# Design review: a minibinder against a bacterial ester cyclase

The target is a bacterial ester cyclase.

Target sequence: MHSDNPKLVVLRFNREVIEGGNRASFDALMAPDFVNWSAPDASLRGAENMWKTFDSVLRPAFDGLRVEIHDQLLDGDKVATRKTISGKHTGLLLGIEPIGQPLSIDVIDIVRVRDGQYVEHWGINTLAAVIAQLRGSE

Starting binder sequence: PTESLFKIGLGEFAQVHPDDAKVLAKEPGSADYKEAKRMFLAGEVNHNDLFKLFLETVAKARARS

Modelled complex:
């Protein structure tokens, strides 16, 4: 009941999964039929590709990975979140050698929540633009 | 599925490194491209590493032209 609040579900995901890398939290928060509509191919729309993005791409590239939530808006079973994912760029990130400086990725996403779990996700973010800026500053 | 994941990686590379992707698209026959693909399909490199290998392939191609 108290864990069914969609905003709190999204807060848990950002703190425990994105910042914390907690696999057990990820497994608990993802519905078996979860679909990430932001994935580039249907074969990657499942939960495991979302895990891979945080655990294999973002978290290894940054020291002190954190999420700052700026806004959350609730409409029925959907939560819109405006947030910044940031950290010190200390590891290889999508082919880019670390610059040893803070980087920030802005995100706006929408999550549909059912029974305390993520069932659908739509999102846009600035990761590609951050990479382009890093390449341009070389 | 593993071939499919490589093709998806190419698409993701094109979104993140669009100008380099244009060069990479001309390189499937090169030794560097083939080795990057082999390493990825063998599980020897992760997503961040694959993109570095792609950029290295592109850099060598640009040096030849």
């Amino acid at each position: 009941m108290h864990s069914d609040n969609p905003k709190l579900v999204v807060l848990r995901f950002n703190r425990e999964v994105i910042e914390g890398g907690n696999r057990a939290s990820f497994d608990a928060l993802m519905a078996p039929d979860f679909v990430n509509w932001s994935a580039p191919d249907a074969s990657l729309r499942g939960a495991e590709n979302m895990w891979k993005t945080f655990d294999s791409v973002l978290r290894p590239a940054f020291d002190g990975l954190r999420v700052e939530i700026h806004d959350q808006l609730l409409d029925g079973d959907k939560v819109a979140t405006r947030k910044t994912i940031s950290g010190k760029h200390t590891g290889l990130l999508l082919g880019i050698e670390p610059i040893g400086q803070p980087l920030s990725i802005d995100v706006i996403d929408i999550v549909r929540v059912r029974d305390g779990q993520y069932v659908e996700h739509w999102g846009i973010n600035t990761l590609a633009a951050v990479i382009a800026q890093l390449r341009g500053s070389e | 599925p593993t071939e499919s994941l490589f093709k998806i990686g190419l698409g993701e590379f094109a979104q993140v490194h669009p100008d380099d992707a244009k060069v990479l698209a001309k390189e499937p026959g090169s030794a560097d491209y083939k080795e990057a693909k082999r390493m990825f399909l063998a599980g020897e490199v992760n997503h961040n590493d694959l993109f570095k290998l792609f950029l290295e392939t592109v850099a060598k191609a640009r040096a030849r032209s």

All structures and outcomes described here come from computation, and none has been measured in an experiment.

## Step 1: Asn48Asp/Leu55Val

Both substitutions lie in binder helix 4, where Asn48 hydrogen-bonds to the backbone of target Val57, Leu92 and Leu94, and Leu55 rests on target Gly95. The pair is predicted to be very harmful, leaving no reliable bound structure. Aspartate's side chain cannot donate hydrogen bonds to backbone carbonyls, a plausible cause, though the two effects cannot be separated.

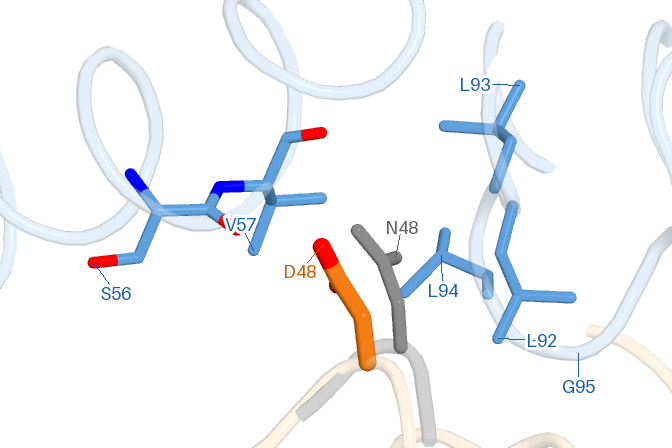
Asn48Asp overlaid on the earlier pose, with the old side chain gray, the new one orange, and target residues including Val57, Leu92 and Leu94 blue. The close-ups each come from a single predicted structure, whose polar contacts are dashed; the discussion ignores those that don't recur across predictions.

## Step 2: Asp49Ile

Binder Asp49, also in helix 4, lies against target Leu92. Isoleucine comes out far behind the starting design in the prediction, and the binder cannot be placed with confidence. Despite its hydrophobic neighbour, this position may need a polar, perhaps acidic, group facing the solvent.

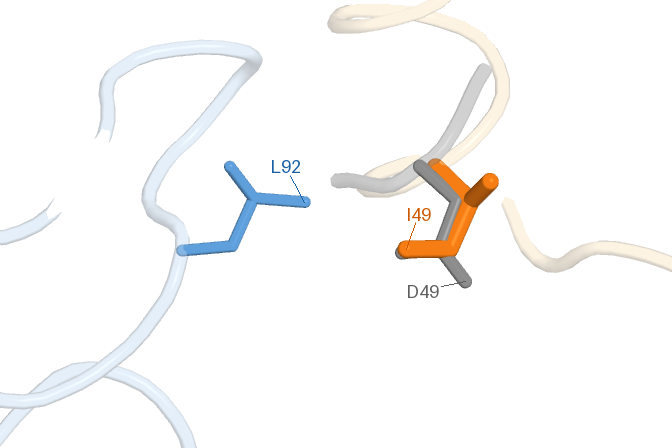
Asp49Ile overlaid on the earlier pose, beside target Leu92.

## Step 3: His17Val

His17, in the loop after binder helix 1, hydrogen-bonds to the target's Leu94 backbone and Arg135, and packs against target Ile96 and Arg135. Valine is predicted to be strongly harmful. No dependable pose emerges, probably because a short, nonpolar side chain can neither reach as far nor form hydrogen bonds.

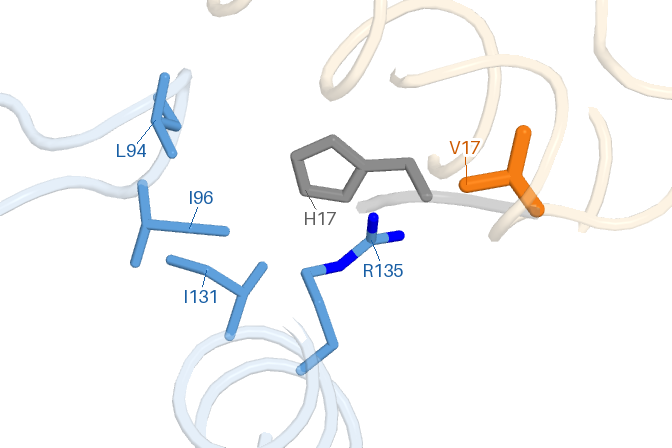
His17Val overlaid on the earlier pose, with target Leu94, Ile96, Ile131 and Arg135.

## Step 4: Ile8Phe

Ile8, in binder helix 1, touches target Leu44. Phenylalanine is predicted to be helpful and is carried forward in the best design so far. The ring keeps that contact and adds target Pro40, suggesting better coverage of this nonpolar loop surface. Elsewhere, binder Asn46 gains a hydrogen bond to the target's Ser56 backbone, while binder Val16 loses contact with target Leu94.

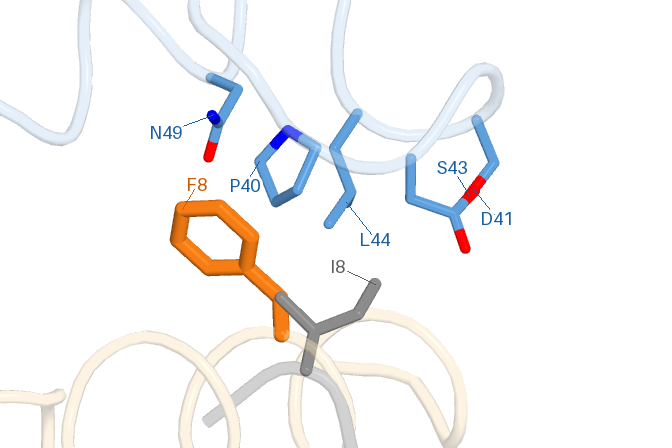
Ile8Phe with target Pro40, Leu44 and Asn49.

## Step 5: Asp19Phe

Asp19, in binder helix 2, has no consistent contact with the target. The variant falls far behind the best design so far in the prediction. Phenylalanine finds no partner either. Binder Asn46 loses its bond to target Ser56, while binder Phe8 and Val16 pick up target Asn49 and Leu94, respectively. These shifts do not readily explain so large a drop.

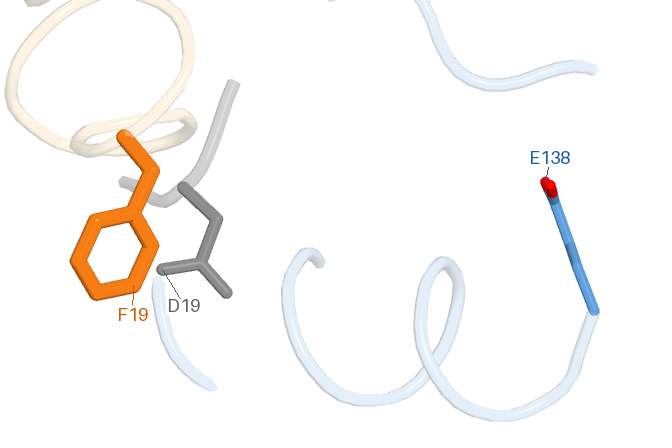
Asp19Phe with target Glu138.

## Step 6: Lys52Leu

The binder's Lys52, in helix 4, lies along target Leu92 and forms a salt bridge with target Glu97. The prediction rates leucine as very harmful and gives no trustworthy complex. Lysine offers both a nonpolar stem and a positive tip, and losing the charge pair is the likely problem.

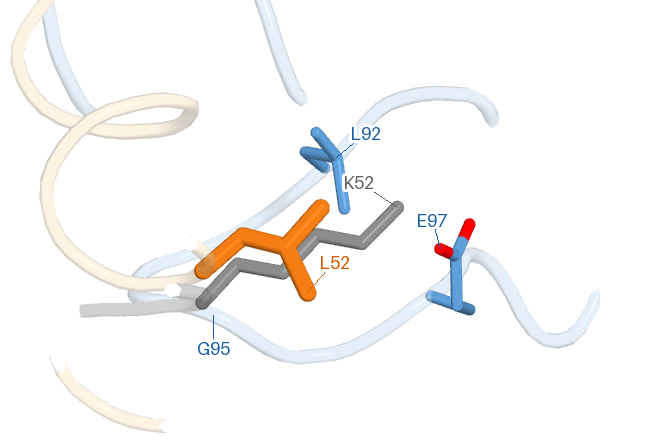
Binder Lys52Leu with target Leu92, Gly95 and Glu97.

## Step 7: Asn48Ile

Besides bonding to the target backbone, binder Asn48 nestles against target Val57, Leu92 and Leu93. Isoleucine comes out far behind in the prediction, with no convincing placement. Although the surrounding side chains are hydrophobic, the backbone groups among them appear to need the hydrogen bonds of an amide.

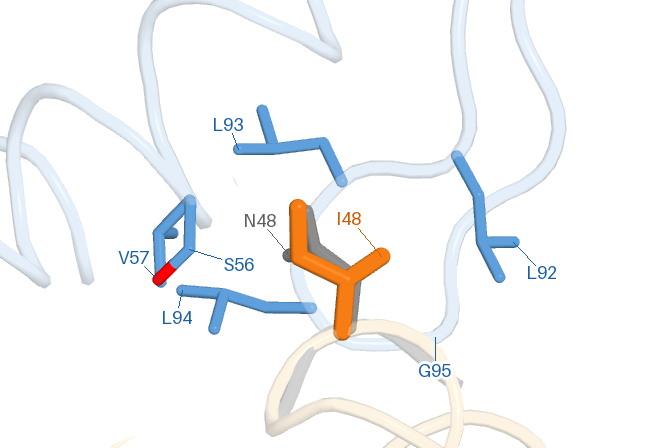
Asn48Ile overlaid on the earlier pose, among target Val57, Leu92, Leu93 and Leu94.

## Step 8: Ser4Leu/Asp19Arg

Ser4, in binder helix 1, only grazes target Ser43 and Leu44, and binder Asp19 has no regular partner. Together the substitutions are predicted to be highly harmful, and the pose becomes uncertain. The sparse original contacts offer no explanation, and either the added bulk or the charge reversal could be responsible.

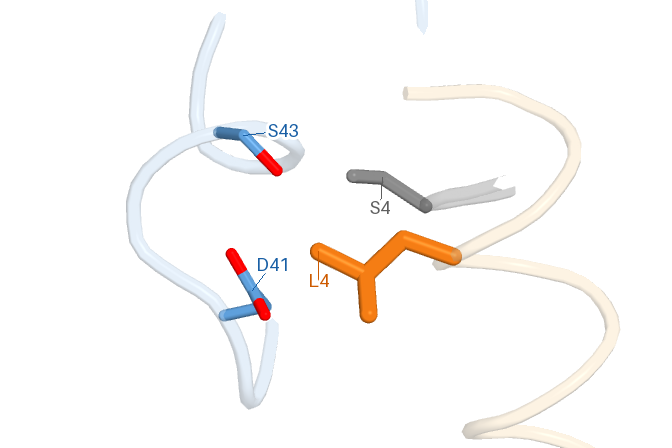
Ser4Leu overlaid on the earlier pose, near target Asp41 and Ser43.

## Step 9: His17Trp/Asn48Ile

Binder His17 and Asn48 both hydrogen-bond to the backbone of target Leu94. Replacing them puts the design far behind in the prediction, without a credible bound structure. Asn48Ile did the same alone in step 7, so this says little about tryptophan at position 17.

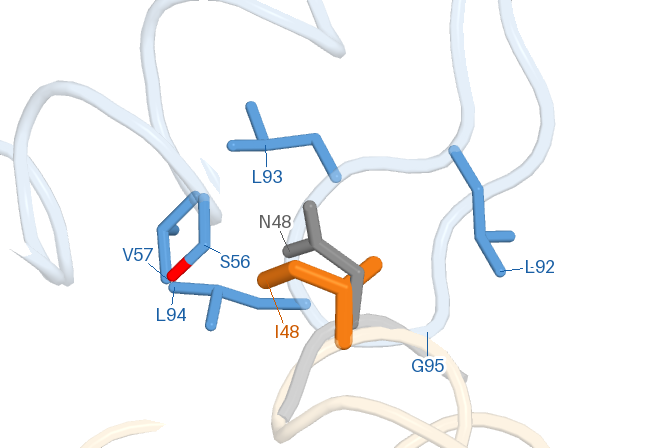
Asn48Ile overlaid on the earlier pose, with target Val57 and Leu92 through Gly95.

## Step 10: Phe8His

Binder Phe8 covers target Pro40 and Leu44. Histidine is predicted to be harmful, so phenylalanine stays. The new ring touches the same residues, but being smaller and more polar, it probably suits their hydrocarbon surfaces less well.

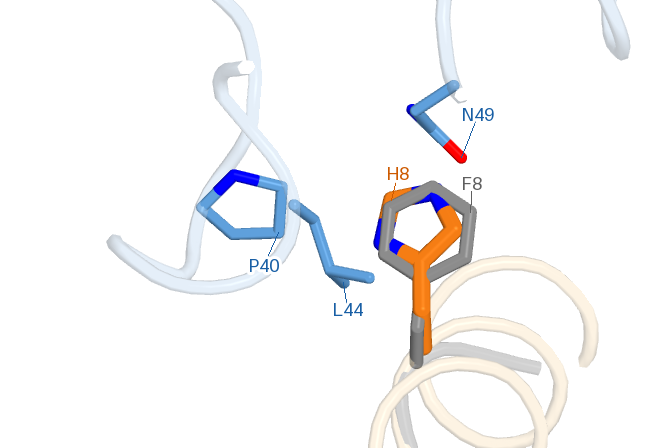
Phe8His with target Pro40, Leu44 and Asn49.

## Step 11: Asp20Glu

Asp20, in binder helix 2, forms a salt bridge with target Arg135. Glutamate comes out behind in the prediction. The bridge survives, so the contacts alone do not account for this. The longer, more flexible side chain may be costlier to hold in position.

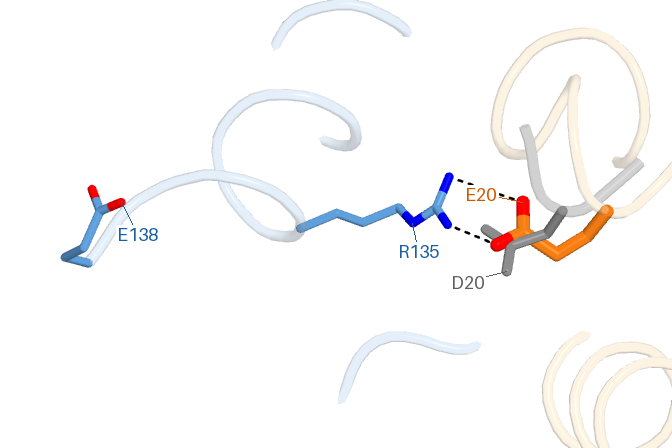
Asp20Glu with target Arg135 and Glu138.

## Step 12: Asp19Glu/Leu55Gln

Binder Asp19 makes no lasting target contact, while binder Leu55 sat against target Gly95 in the starting structure. The combination is predicted to be very harmful and yields no reliable pose. The charge at position 19 is preserved, so the cause may be the extra length there, the new polarity at position 55, or both.

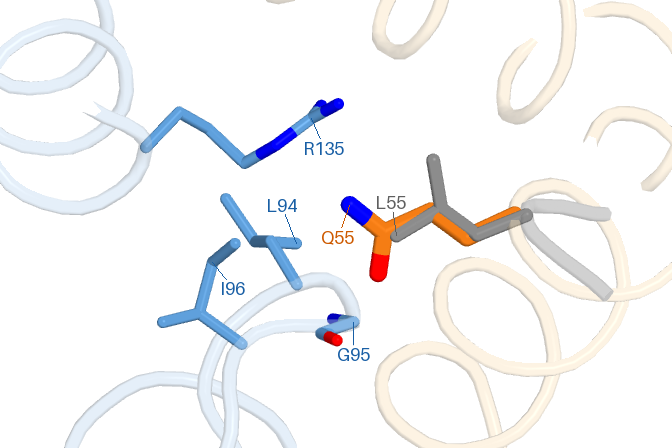
Leu55Gln overlaid on the earlier pose, with target Leu94, Gly95, Ile96 and Arg135.

## Step 13: Leu5Ile/Asp49Asn

Leu5, in binder helix 1, contacts target Leu44, and binder Asp49 now just brushes target Leu92. The pair lands far behind in the prediction, with the binder's placement in doubt. Isoleucine is less favorable in a helix than leucine, and asparagine removes a negative charge. Either could matter.

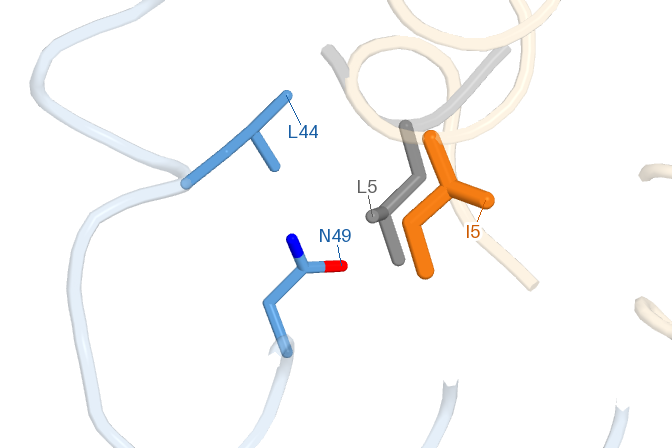
Leu5Ile overlaid on the earlier pose, near target Leu44 and Asn49.

## Step 14: Asp19Gln

This substitution puts a neutral amide in place of binder Asp19, which has no steady partner on the target. It is predicted to be strongly harmful. Glutamine makes no stable contact either, and as in step 5, binder Asn46 loses its bond to the target's Ser56 backbone. Aspartate may act indirectly, perhaps by stabilizing the start of helix 2, but the contacts do not establish this.

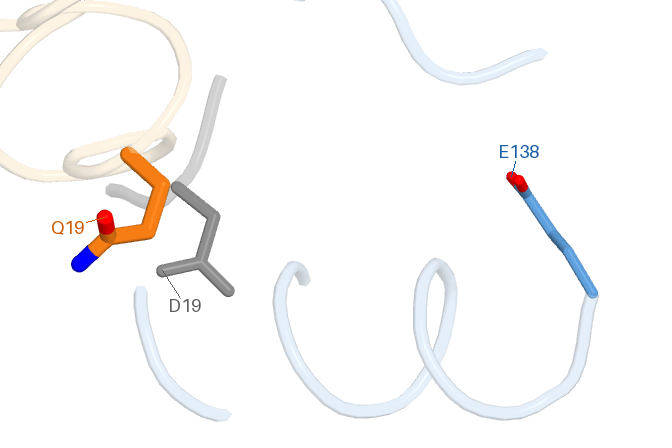
Asp19Gln with target Glu138.

## Step 15: His17Tyr

Binder His17 bonds to the target's Leu94 backbone and Arg135, and touches target Ile96. Tyrosine comes out far ahead in the prediction and joins Phe8 in the best design so far.

It keeps the backbone bond and packs against target Ile131 and Arg135, giving up the Ile96 contact and the hydrogen bond to Arg135. Binder Phe8 gains target Asn49 and binder Glu12 gains target Pro40, while binder Val16 leaves target Ala128. The larger ring probably fits better against the target helix while still supplying the hydrogen bond that valine cannot.

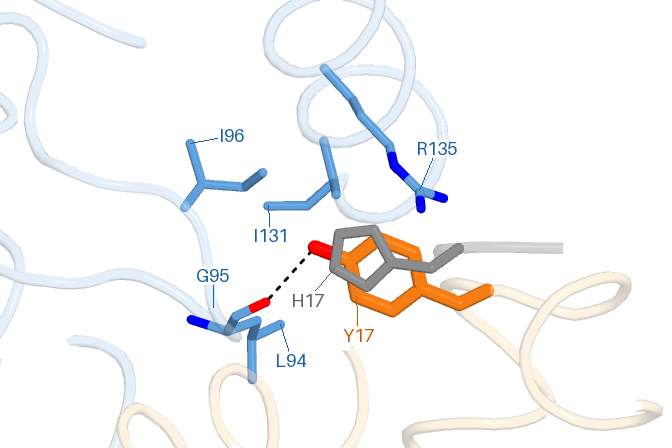
His17Tyr with target Leu94, Ile96, Ile131 and Arg135.

## Step 16: Leu5Asp

In the best design so far, binder Leu5 leans on the target's Lys52. Aspartate is predicted to be helpful and is retained. It forms a salt bridge with that lysine, likely a better match for a charged neighbour.

Other helix 1 contacts shift too and may contribute. Binder Lys7 gains a hydrogen bond to target Ser43, binder Phe8 trades target Pro40 and Leu44 for target Lys52 and Thr53, and binder Glu12 loses target Pro40.

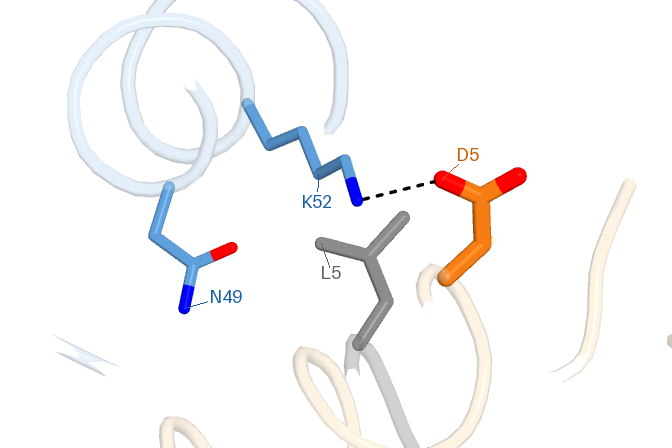
Leu5Asp with target Asn49 and Lys52.

## Step 17: Asp49Glu/Phe51Ala

In binder helix 4, Asp49 makes glancing contact with target Leu92, and Phe51 sits against target Val57 and Leu94. The pair comes out ahead in the prediction, and both substitutions are kept.

Glu49 packs more fully against Leu92, while Ala51 touches only Leu94. Binder Lys52 loses contact with target Leu92, as does binder Leu55 with target Gly95. Glutamate may help by adding reach while keeping the charge, and the ring at position 51 appears dispensable here, but neither substitution can be credited alone.

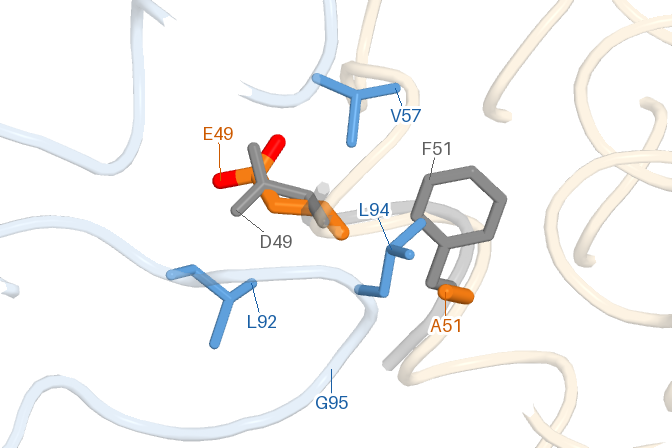
Asp49Glu/Phe51Ala with target Val57, Leu92, Leu94 and Gly95.

## Step 18: Phe8Leu

Binder Phe8 now lies against target Asn49, Lys52, Thr53 and Val57. Leucine is predicted to be harmless but brings no gain, so phenylalanine remains. Leu8 contacts target Leu44, Asn49 and Lys52. Binder Glu12 gains a hydrogen bond to target Thr53, binder His47 and Asn48 pick up target Val57, and His47 loses its bond to target Ser56. These exchanges may balance out, suggesting that a well-fitting hydrophobic residue here need not be aromatic.

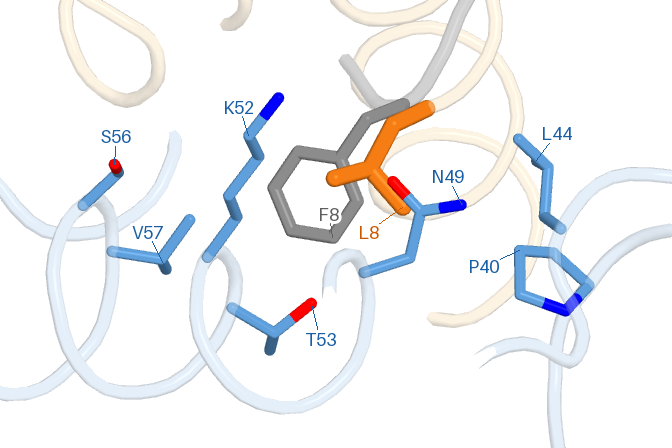
Phe8Leu with target Leu44, Asn49, Lys52, Thr53 and Val57.

## The best design and what the target wants

The best design overall is that of step 17. It carries Leu5Asp/Ile8Phe/His17Tyr/Asp49Glu/Phe51Ala and comes out far ahead of the start in the prediction, with a confidently modelled interface.

Final binder sequence: PTESDFKFGLGEFAQVYPDDAKVLAKEPGSADYKEAKRMFLAGEVNHNELAKLFLETVAKARARS

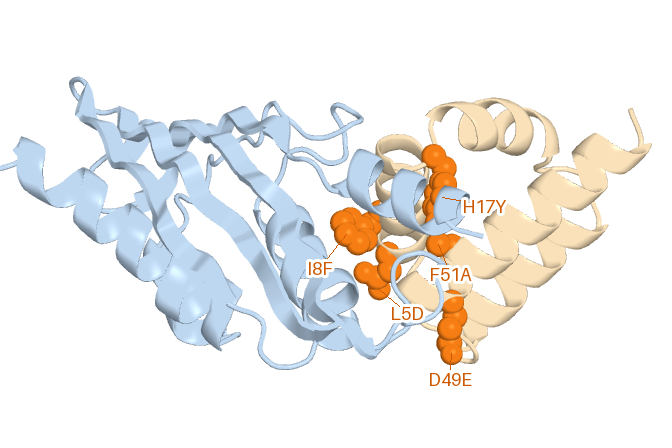
The whole final complex, with the target pale blue, the binder pale orange, and side chains that differ from the start as orange spheres.

The predictions favor a binder that hydrogen-bonds to the backbone of the target's Leu92 to Gly95 loop from two positions. Binder position 48 does best with asparagine, and position 17 with tyrosine, whose ring also packs against target Ile131 and Arg135. Around these anchors they favor complementary charges: binder Asp20 with target Arg135, binder Lys52 with target Glu97, and binder Asp5 with target Lys52. Binder position 8 prefers a hydrophobic side chain such as phenylalanine or leucine, while Glu49 and Ala51 are supported only as a pair.

The predictions argue against putting aliphatic residues at binder positions 17, 48, 49 or 52, even though each has hydrophobic neighbours on the target. They also disfavor histidine at position 8 and lengthening Asp20. Binder Asp19 is best left alone, since every variant that replaces it falls far behind despite its lack of a steady target contact.